# Mutating a minibinder against the NinB protein

Target, NinB protein: MIFDLSNPTMKQRAIRRIKHLFEKNAKIEVLEKKKNRTYSQNNYLHLILSQYALEYGDTLAEIKLEHFKKKVNPDIFKTTHVNFVTGEEREDWRSSANLNTEEFSLATERFRNYSAQTLGLYLPEPKDLIHLEEIKNKIEEHENQIYL

Starting binder, 89 residues: SKEEIENLKDQVYYASNLLESLLDEAVQKPPEDRKEYKEIAEELGKYMEGKWEEVKKKFGDKISKEDKEEIDFGIFIIKRYVKEIKKMQ

The binder met the target with three helices. Helix 1 ran from target K35, R37 and Y39 to a patch formed by target K64, K69 and the stretch from W93 to A97. Helix 2 lay against the target's N-terminal region, while helix 3 crossed target N43, H46 and L47 and the helix bearing K136 to E143.

All structures and binding effects described here were predicted by computation, and none was measured. Each mutant was made from the parent, meaning the best design up to that point. Mutations always refer to the binder, and target residues are labelled as such.

## 1. Y13→W/D24→W/F73→W

Binder Y13 rested on target K35 and Y39 and hydrogen-bonded to the backbone of R37. Binder D24 formed salt bridges with target K64 and K69, and binder F73 touched target N43, L47 and K136.

The binding prediction for this mutant was a large loss, and the parent was kept. No reliable bound arrangement emerged. Lost salt bridges and the bulk of the tryptophans were both plausible causes.

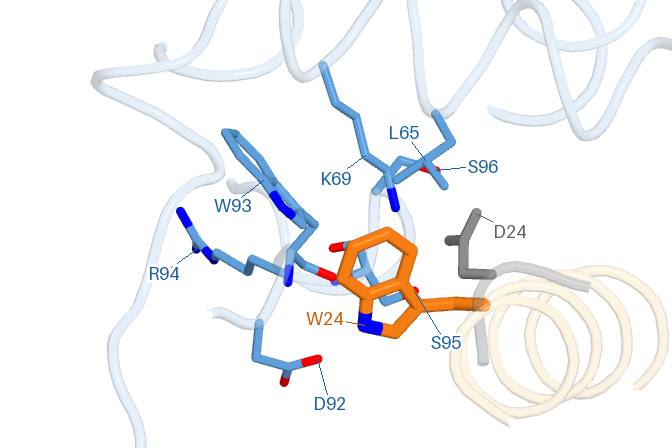
D24→W, laid onto the parent's pose near target K69, W93 and S96, with the old side chain gray, the new one orange and target residues blue. Each close-up shows one of several predicted models, with close polar atoms joined by dashes; some don't hold up in repeat predictions, and the text doesn't count them.

## 2. V12→T/E20→M

Binder V12 touched target Y39. Binder E20 formed salt bridges with target R37 and K64 and a hydrogen bond with S96.

Compared with the parent, the mutant showed a large loss of predicted affinity and was discarded. T12 still touched target Y39, while M20 lay against target N42, S96 and A97 without the glutamate's polar bonds. Their loss probably contributed, although the two mutations were not separated here.

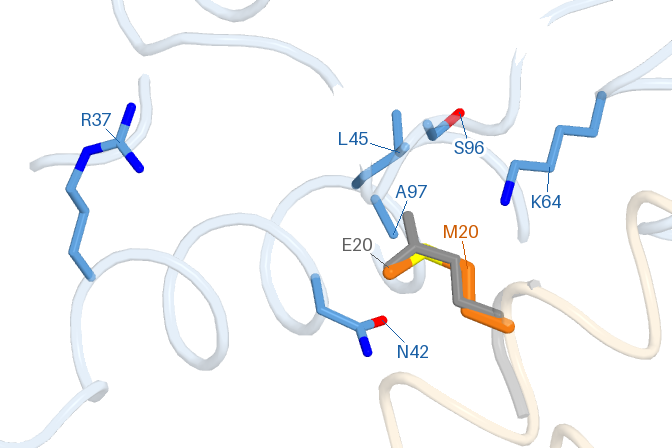
E20→M among target R37, N42, K64 and S96.

## 3. K87→R

Binder K87, at the end of helix 3, only grazed target T59.

Grafting K87→R onto the parent left its modelled grip essentially unchanged, so lysine stayed. Arginine made fuller contact with target T59, but this exchange of positive residues at the rim apparently added little.

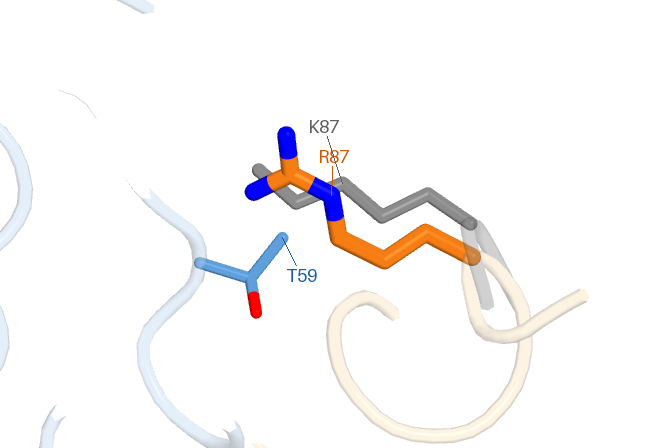
K87→R beside target T59.

## 4. E20→F/E70→I/F76→E

Binder E20 paired with target R37 and K64, binder E70 contacted target Y39, and binder F76 lay across target K136, I139 and E140.

With these mutations, predicted affinity fell sharply, and the parent stood. The binder shifted, F20 traded salt bridges for packing against target N42 and L45, and I70 hardly reached target Y39. E76 put a negative charge near target E140, making repulsion one of several possible causes.

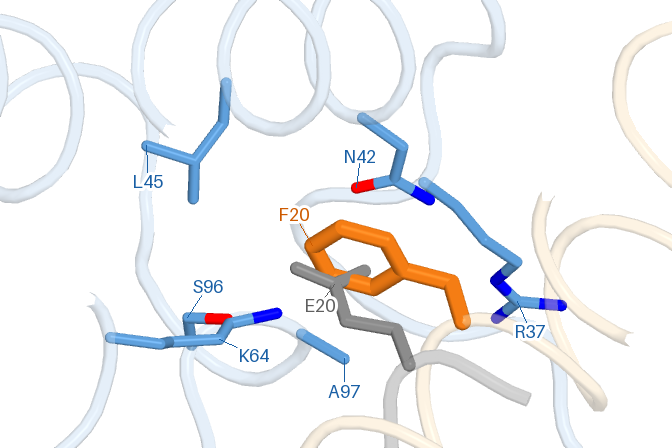
E20→F among target R37, N42, L45 and K64.

## 5. E25→R/F73→Y/E84→G

Binder E25 brushed target M1, and binder F73 touched target N43, L47 and K136. Binder E84 leaned on target L60 and hydrogen-bonded to its backbone.

The computed binding call was a loss, and the mutations were dropped. R25 paired with target D92 but also approached the like-charged R90. Y73 no longer touched target L47, G84 made no steady contact, and binder R80 lost its salt bridge to target E143. Any of these changes could have contributed.

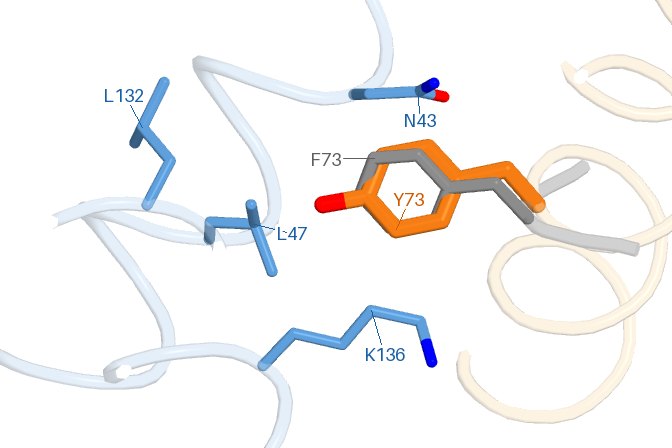
F73→Y near target N43, L47, L132 and K136.

## 6. S21→D/Q28→I/F76→E

Binder S21 skimmed target S95 and A97. Binder Q28 touched target L65 and W93, bonding to the latter's backbone, and binder F76 covered target K136, I139 and E140.

Relative to the parent, which was retained, the mutant showed a large loss of predicted affinity. It could not be placed on the target with confidence. Isoleucine cannot form a side-chain hydrogen bond, and the recurrence of F76→E in a large loss cast suspicion on that mutation too.

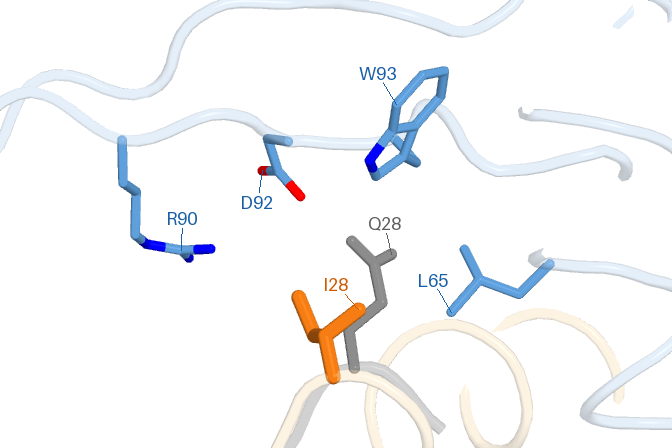
Q28→I near target L65, R90, D92 and W93.

## 7. E69→D

Binder E69, in helix 3, had no lasting contact with the target.

Introducing E69→D left the predicted grip about the same, and the parent remained. Aspartate also found no steady partner, so shortening this side chain while keeping its charge presumably mattered little.

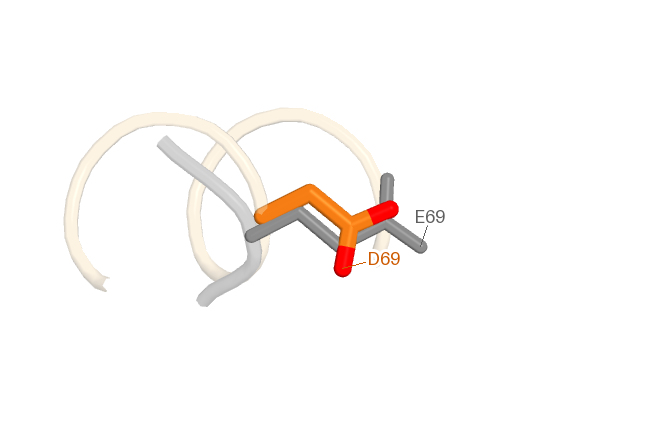
E69→D, with no target residue close enough to be drawn.

## 8. E20→M

Binder E20, the partner of target R37, K64 and S96, was now changed alone.

Predicted affinity fell, and glutamate was kept. Methionine touched target N42, S96 and A97, but this packing apparently did not repay the lost polar bonds. The drop was smaller than in mutant 2, suggesting that V12→T had carried a cost there.

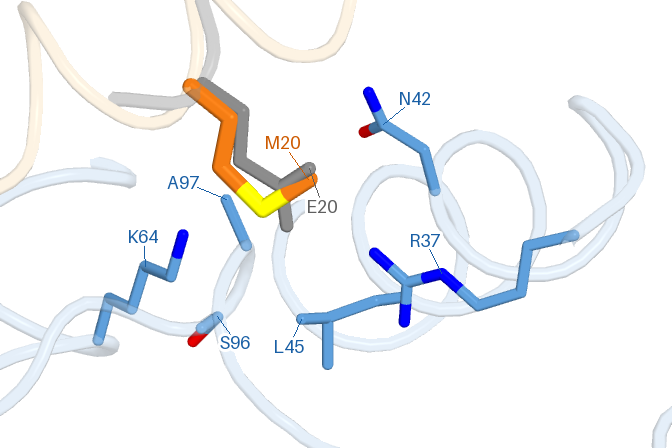
E20→M beside target R37, K64, S96 and A97.

## 9. Y14→I/Q28→M/F73→Y

Binder Y14 rested on target K35, binder Q28 on target L65 and W93, and binder F73 on target N43, L47 and K136.

The predicted effect on binding was a loss, leaving the parent in place. In a shifted pose, I14 had no steady contact, and M28 touched target W93 without the backbone hydrogen bond. Y73 kept the same neighbours, but the blame could not be divided among the three.

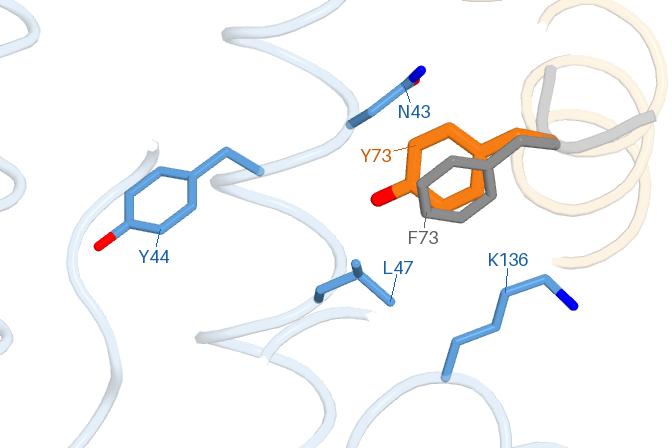
F73→Y among target N43, Y44, L47 and K136.

## 10. F76→K

The ring of binder F76 lay on the target helix carrying K136, I139 and E140.

Compared with the parent, the lysine mutant showed a large loss of computed affinity and was rejected. No dependable pose was found. Since both F76→E mutants had also fared badly, loss of the hydrophobic ring seemed a better explanation than the sign of the new charge.

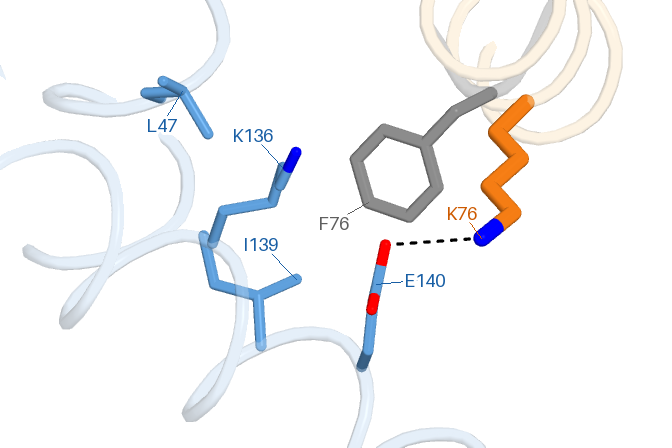
F76→K near target L47, K136, I139 and E140.

## 11. S16→V/L18→I

In helix 1, binder S16 had no steady partner, and binder L18 touched target I2.

Grafting this pair onto the parent improved its predicted grip, and the mutant became the new parent. V16 met target N42, I18 reached target D4 and M10 as well as I2, and binder L23 gained contact with target L60. The branched side chains probably filled space without sacrificing polar bonds, though neither was tested alone.

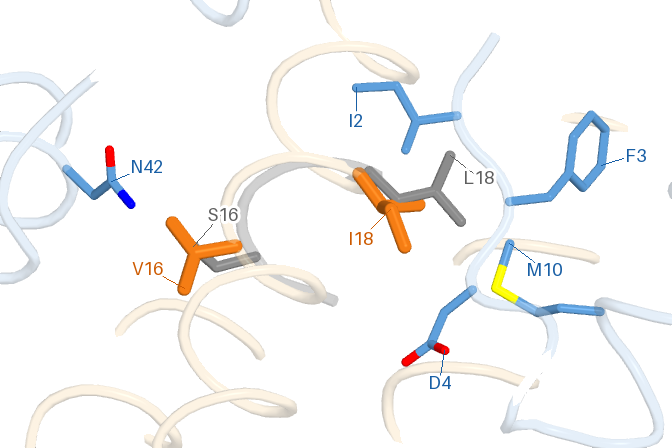
L18→I and S16→V with target I2, D4, M10 and N42.

## 12. Y14→F/I77→V/R80→H

In the new parent, binder Y14 touched target K33 and K35, and binder I77 touched target N43, H46 and L47. Binder R80 lay along target H46 and I139 and formed a salt bridge with E143.

With these mutations, predicted affinity rose, and all three were carried forward. F14 added contact with target K34, while V77 gave up target L47. H80 kept the arginine's packing partners and replaced its salt bridge with hydrogen bonds to target H46 and E143. A compact link between two target helices may have helped, but the gain belonged to the whole set.

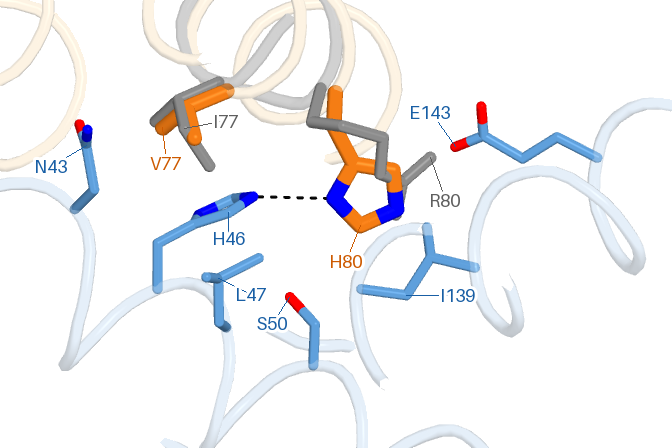
R80→H and I77→V among target N43, H46, I139 and E143.

## 13. F73→Y

Binder F73 now sat against target L47 and K136.

The computed binding call for F73→Y alone was a loss, so phenylalanine stayed. Tyrosine had the same partners, leaving the result unexplained by local contacts, although its hydroxyl may have been costly to bury. Elsewhere, binder Y13 lost a backbone hydrogen bond to target N42, and binder M88 left target A61.

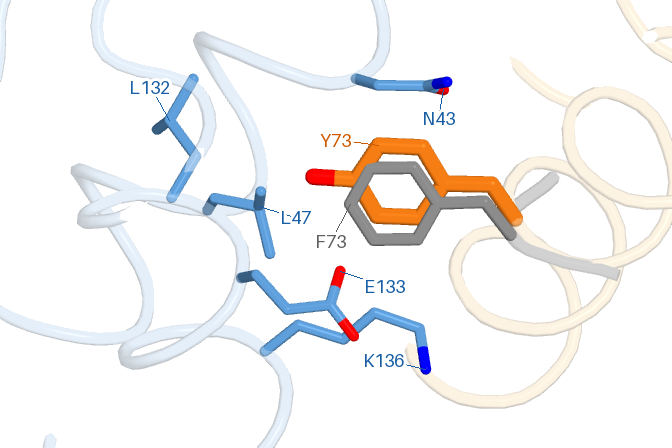
F73→Y beside target L47, E133 and K136.

## 14. Y13→M/F73→W/K83→L

Binder Y13 nestled among target K35, R37, Y39 and N42, bonding to the backbones of N36 and R37. Binder F73 touched target L47 and K136, and binder K83 paired with target E143.

This mutant showed lower predicted affinity than the parent and was set aside. M13 kept only its contacts with target K35 and Y39, and L83 lost the salt bridge. W73 gained contact with target L132 and a hydrogen bond to E133, but any benefit was apparently outweighed.

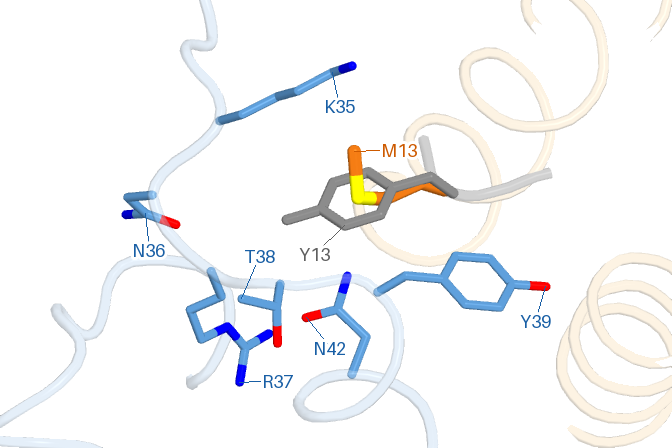
Y13→M among target K35, N36, R37, Y39 and N42.

## 15. E20→T/E36→Y/E70→D

Binder E20 bonded to target R37, S96 and A97, binder E36 formed a salt bridge with target R13, and binder E70 contacted target Y39.

Adding these mutations left the modelled grip about the same, and they were not adopted. T20 touched only target A97, Y36 had no steady partner, and D70 just grazed target R37. The binder shifted, bringing its Y13 against target S40 and its F73 against target Y39. This may have compensated, but the contacts did not fully explain the tolerance.

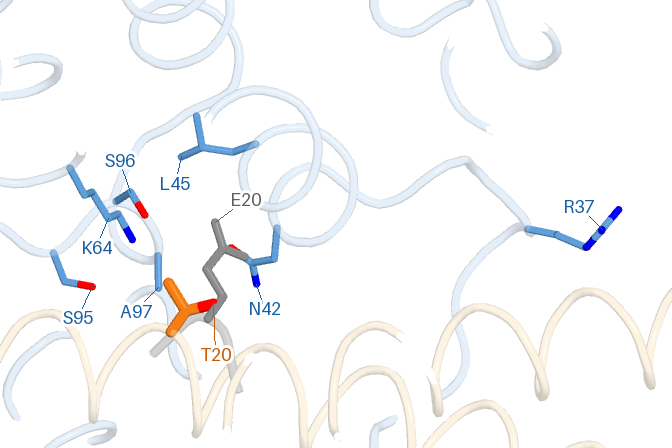
E20→T near target R37, K64, S96 and A97.

## 16. E20→L

Binder E20 held a salt bridge to target R37 and hydrogen bonds to S96 and the A97 backbone.

On mutation to leucine, predicted affinity fell steeply, and the parent was kept. L20 touched target S96 and A97 without bonding, and binder Y13 and N17 lost hydrogen bonds to target N42. Together with the methionine, phenylalanine and threonine mutants, this suggested that the polar site tolerated a large nonpolar group less well than a small polar one.

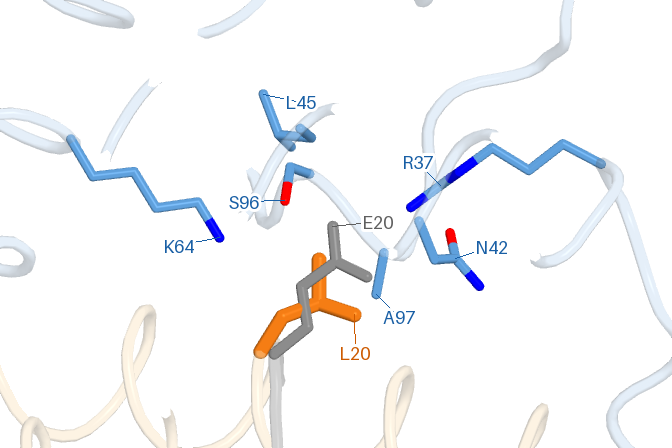
E20→L among target R37, N42, S96 and A97.

## 17. N17→L

Binder N17 formed a hydrogen bond with target N42.

The binding prediction for N17→L was a gain, and this mutant became the parent. Leucine gave up the bond and settled against target K33 and A97, while binder F73 gained contact with target E133. Burying nonpolar surface against an alanine and a lysine's aliphatic stem was probably worth more than a hydrogen bond that water could replace.

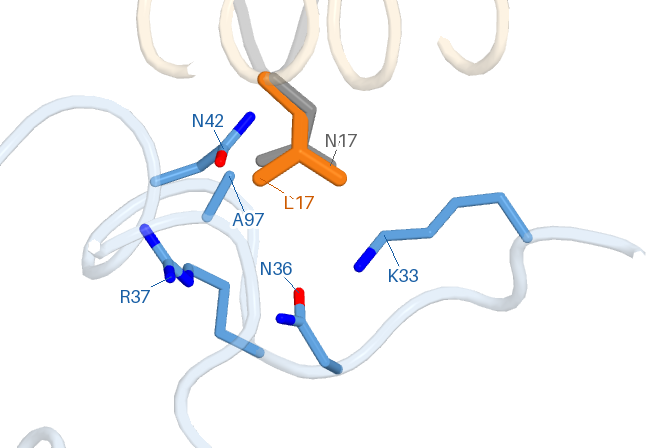
N17→L among target K33, R37, N42 and A97.

## 18. K9→R/E20→D/E36→Q

Binder K9 made a backbone hydrogen bond to target Y39. Binder E20 engaged target R37, K64, S96 and A97, and binder E36 paired with target R13.

Compared with the parent, the mutant showed a large loss of predicted affinity and was discarded. The binder shifted, and neither R9 nor Q36 held a steady contact. D20 kept target K64 and S96 but lost R37 and A97. Aspartate's shorter reach may have contributed, but length alone was an incomplete explanation, since mutant 15 had tolerated threonine.

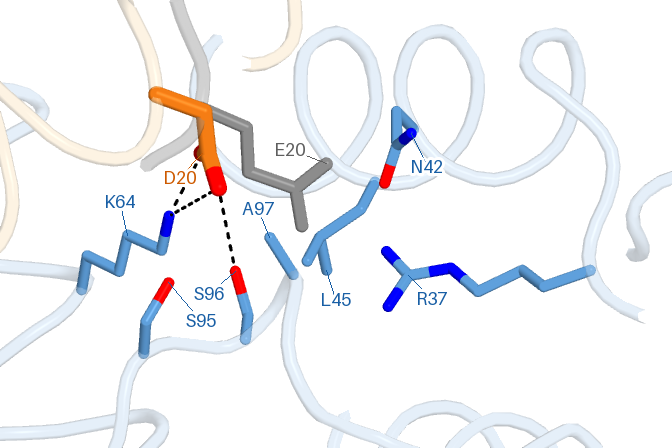
E20→D near target R37, K64, S96 and A97.

## The final design and the target's preferences

The best design was mutant 17, which carried S16→V/L18→I, Y14→F/I77→V/R80→H and N17→L. It was predicted to bind far better than the starting binder, and its interface was modelled with confidence.

Final binder: SKEEIENLKDQVYFAVLILESLLDEAVQKPPEDRKEYKEIAEELGKYMEGKWEEVKKKFGDKISKEDKEEIDFGIFVIKHYVKEIKKMQ

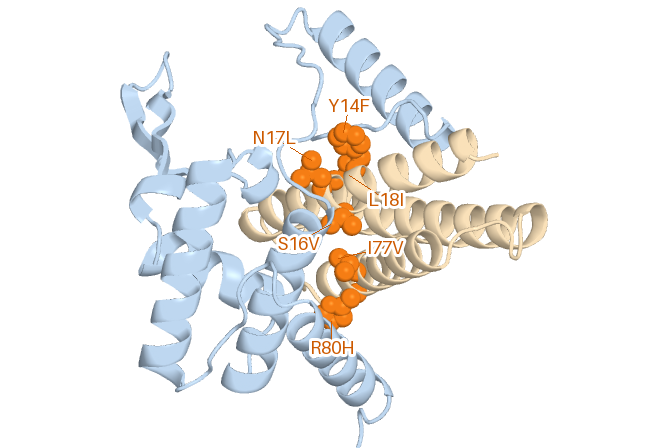
The whole final complex, with the target pale blue, the binder pale orange and the side chains that differ from the start as orange spheres.

In binder helix 1, the predictions favored nonpolar packing beside polar anchors. F14 lay along target K33 to K35, V16 on target N42, L17 against target K33 and A97, and I18 on target I2, D4 and M10. Of these, only L17 was introduced alone. The apparent anchors were Y13, bonded to the target backbone at N36 and R37, and the acidic E20 and D24, facing target R37, K64 and K69. The evidence for Y13 and D24 came only from combined mutations.

In binder helix 3, the predictions favored phenylalanine at positions 73 and 76, against target L47 and the helix bearing K136. The best design also placed a small nonpolar V77 and a hydrogen-bonding H80 at target H46, a positive K83 at target E143, and E84 at the backbone of target L60.

The predictions disfavored large nonpolar residues at binder position 20, a charge at 76 and tyrosine at 73, while conservative changes at 69 and 87 made little difference. Overall, they favored designs that added close packing in helix 1 while keeping its polar anchors and the two phenylalanines of helix 3.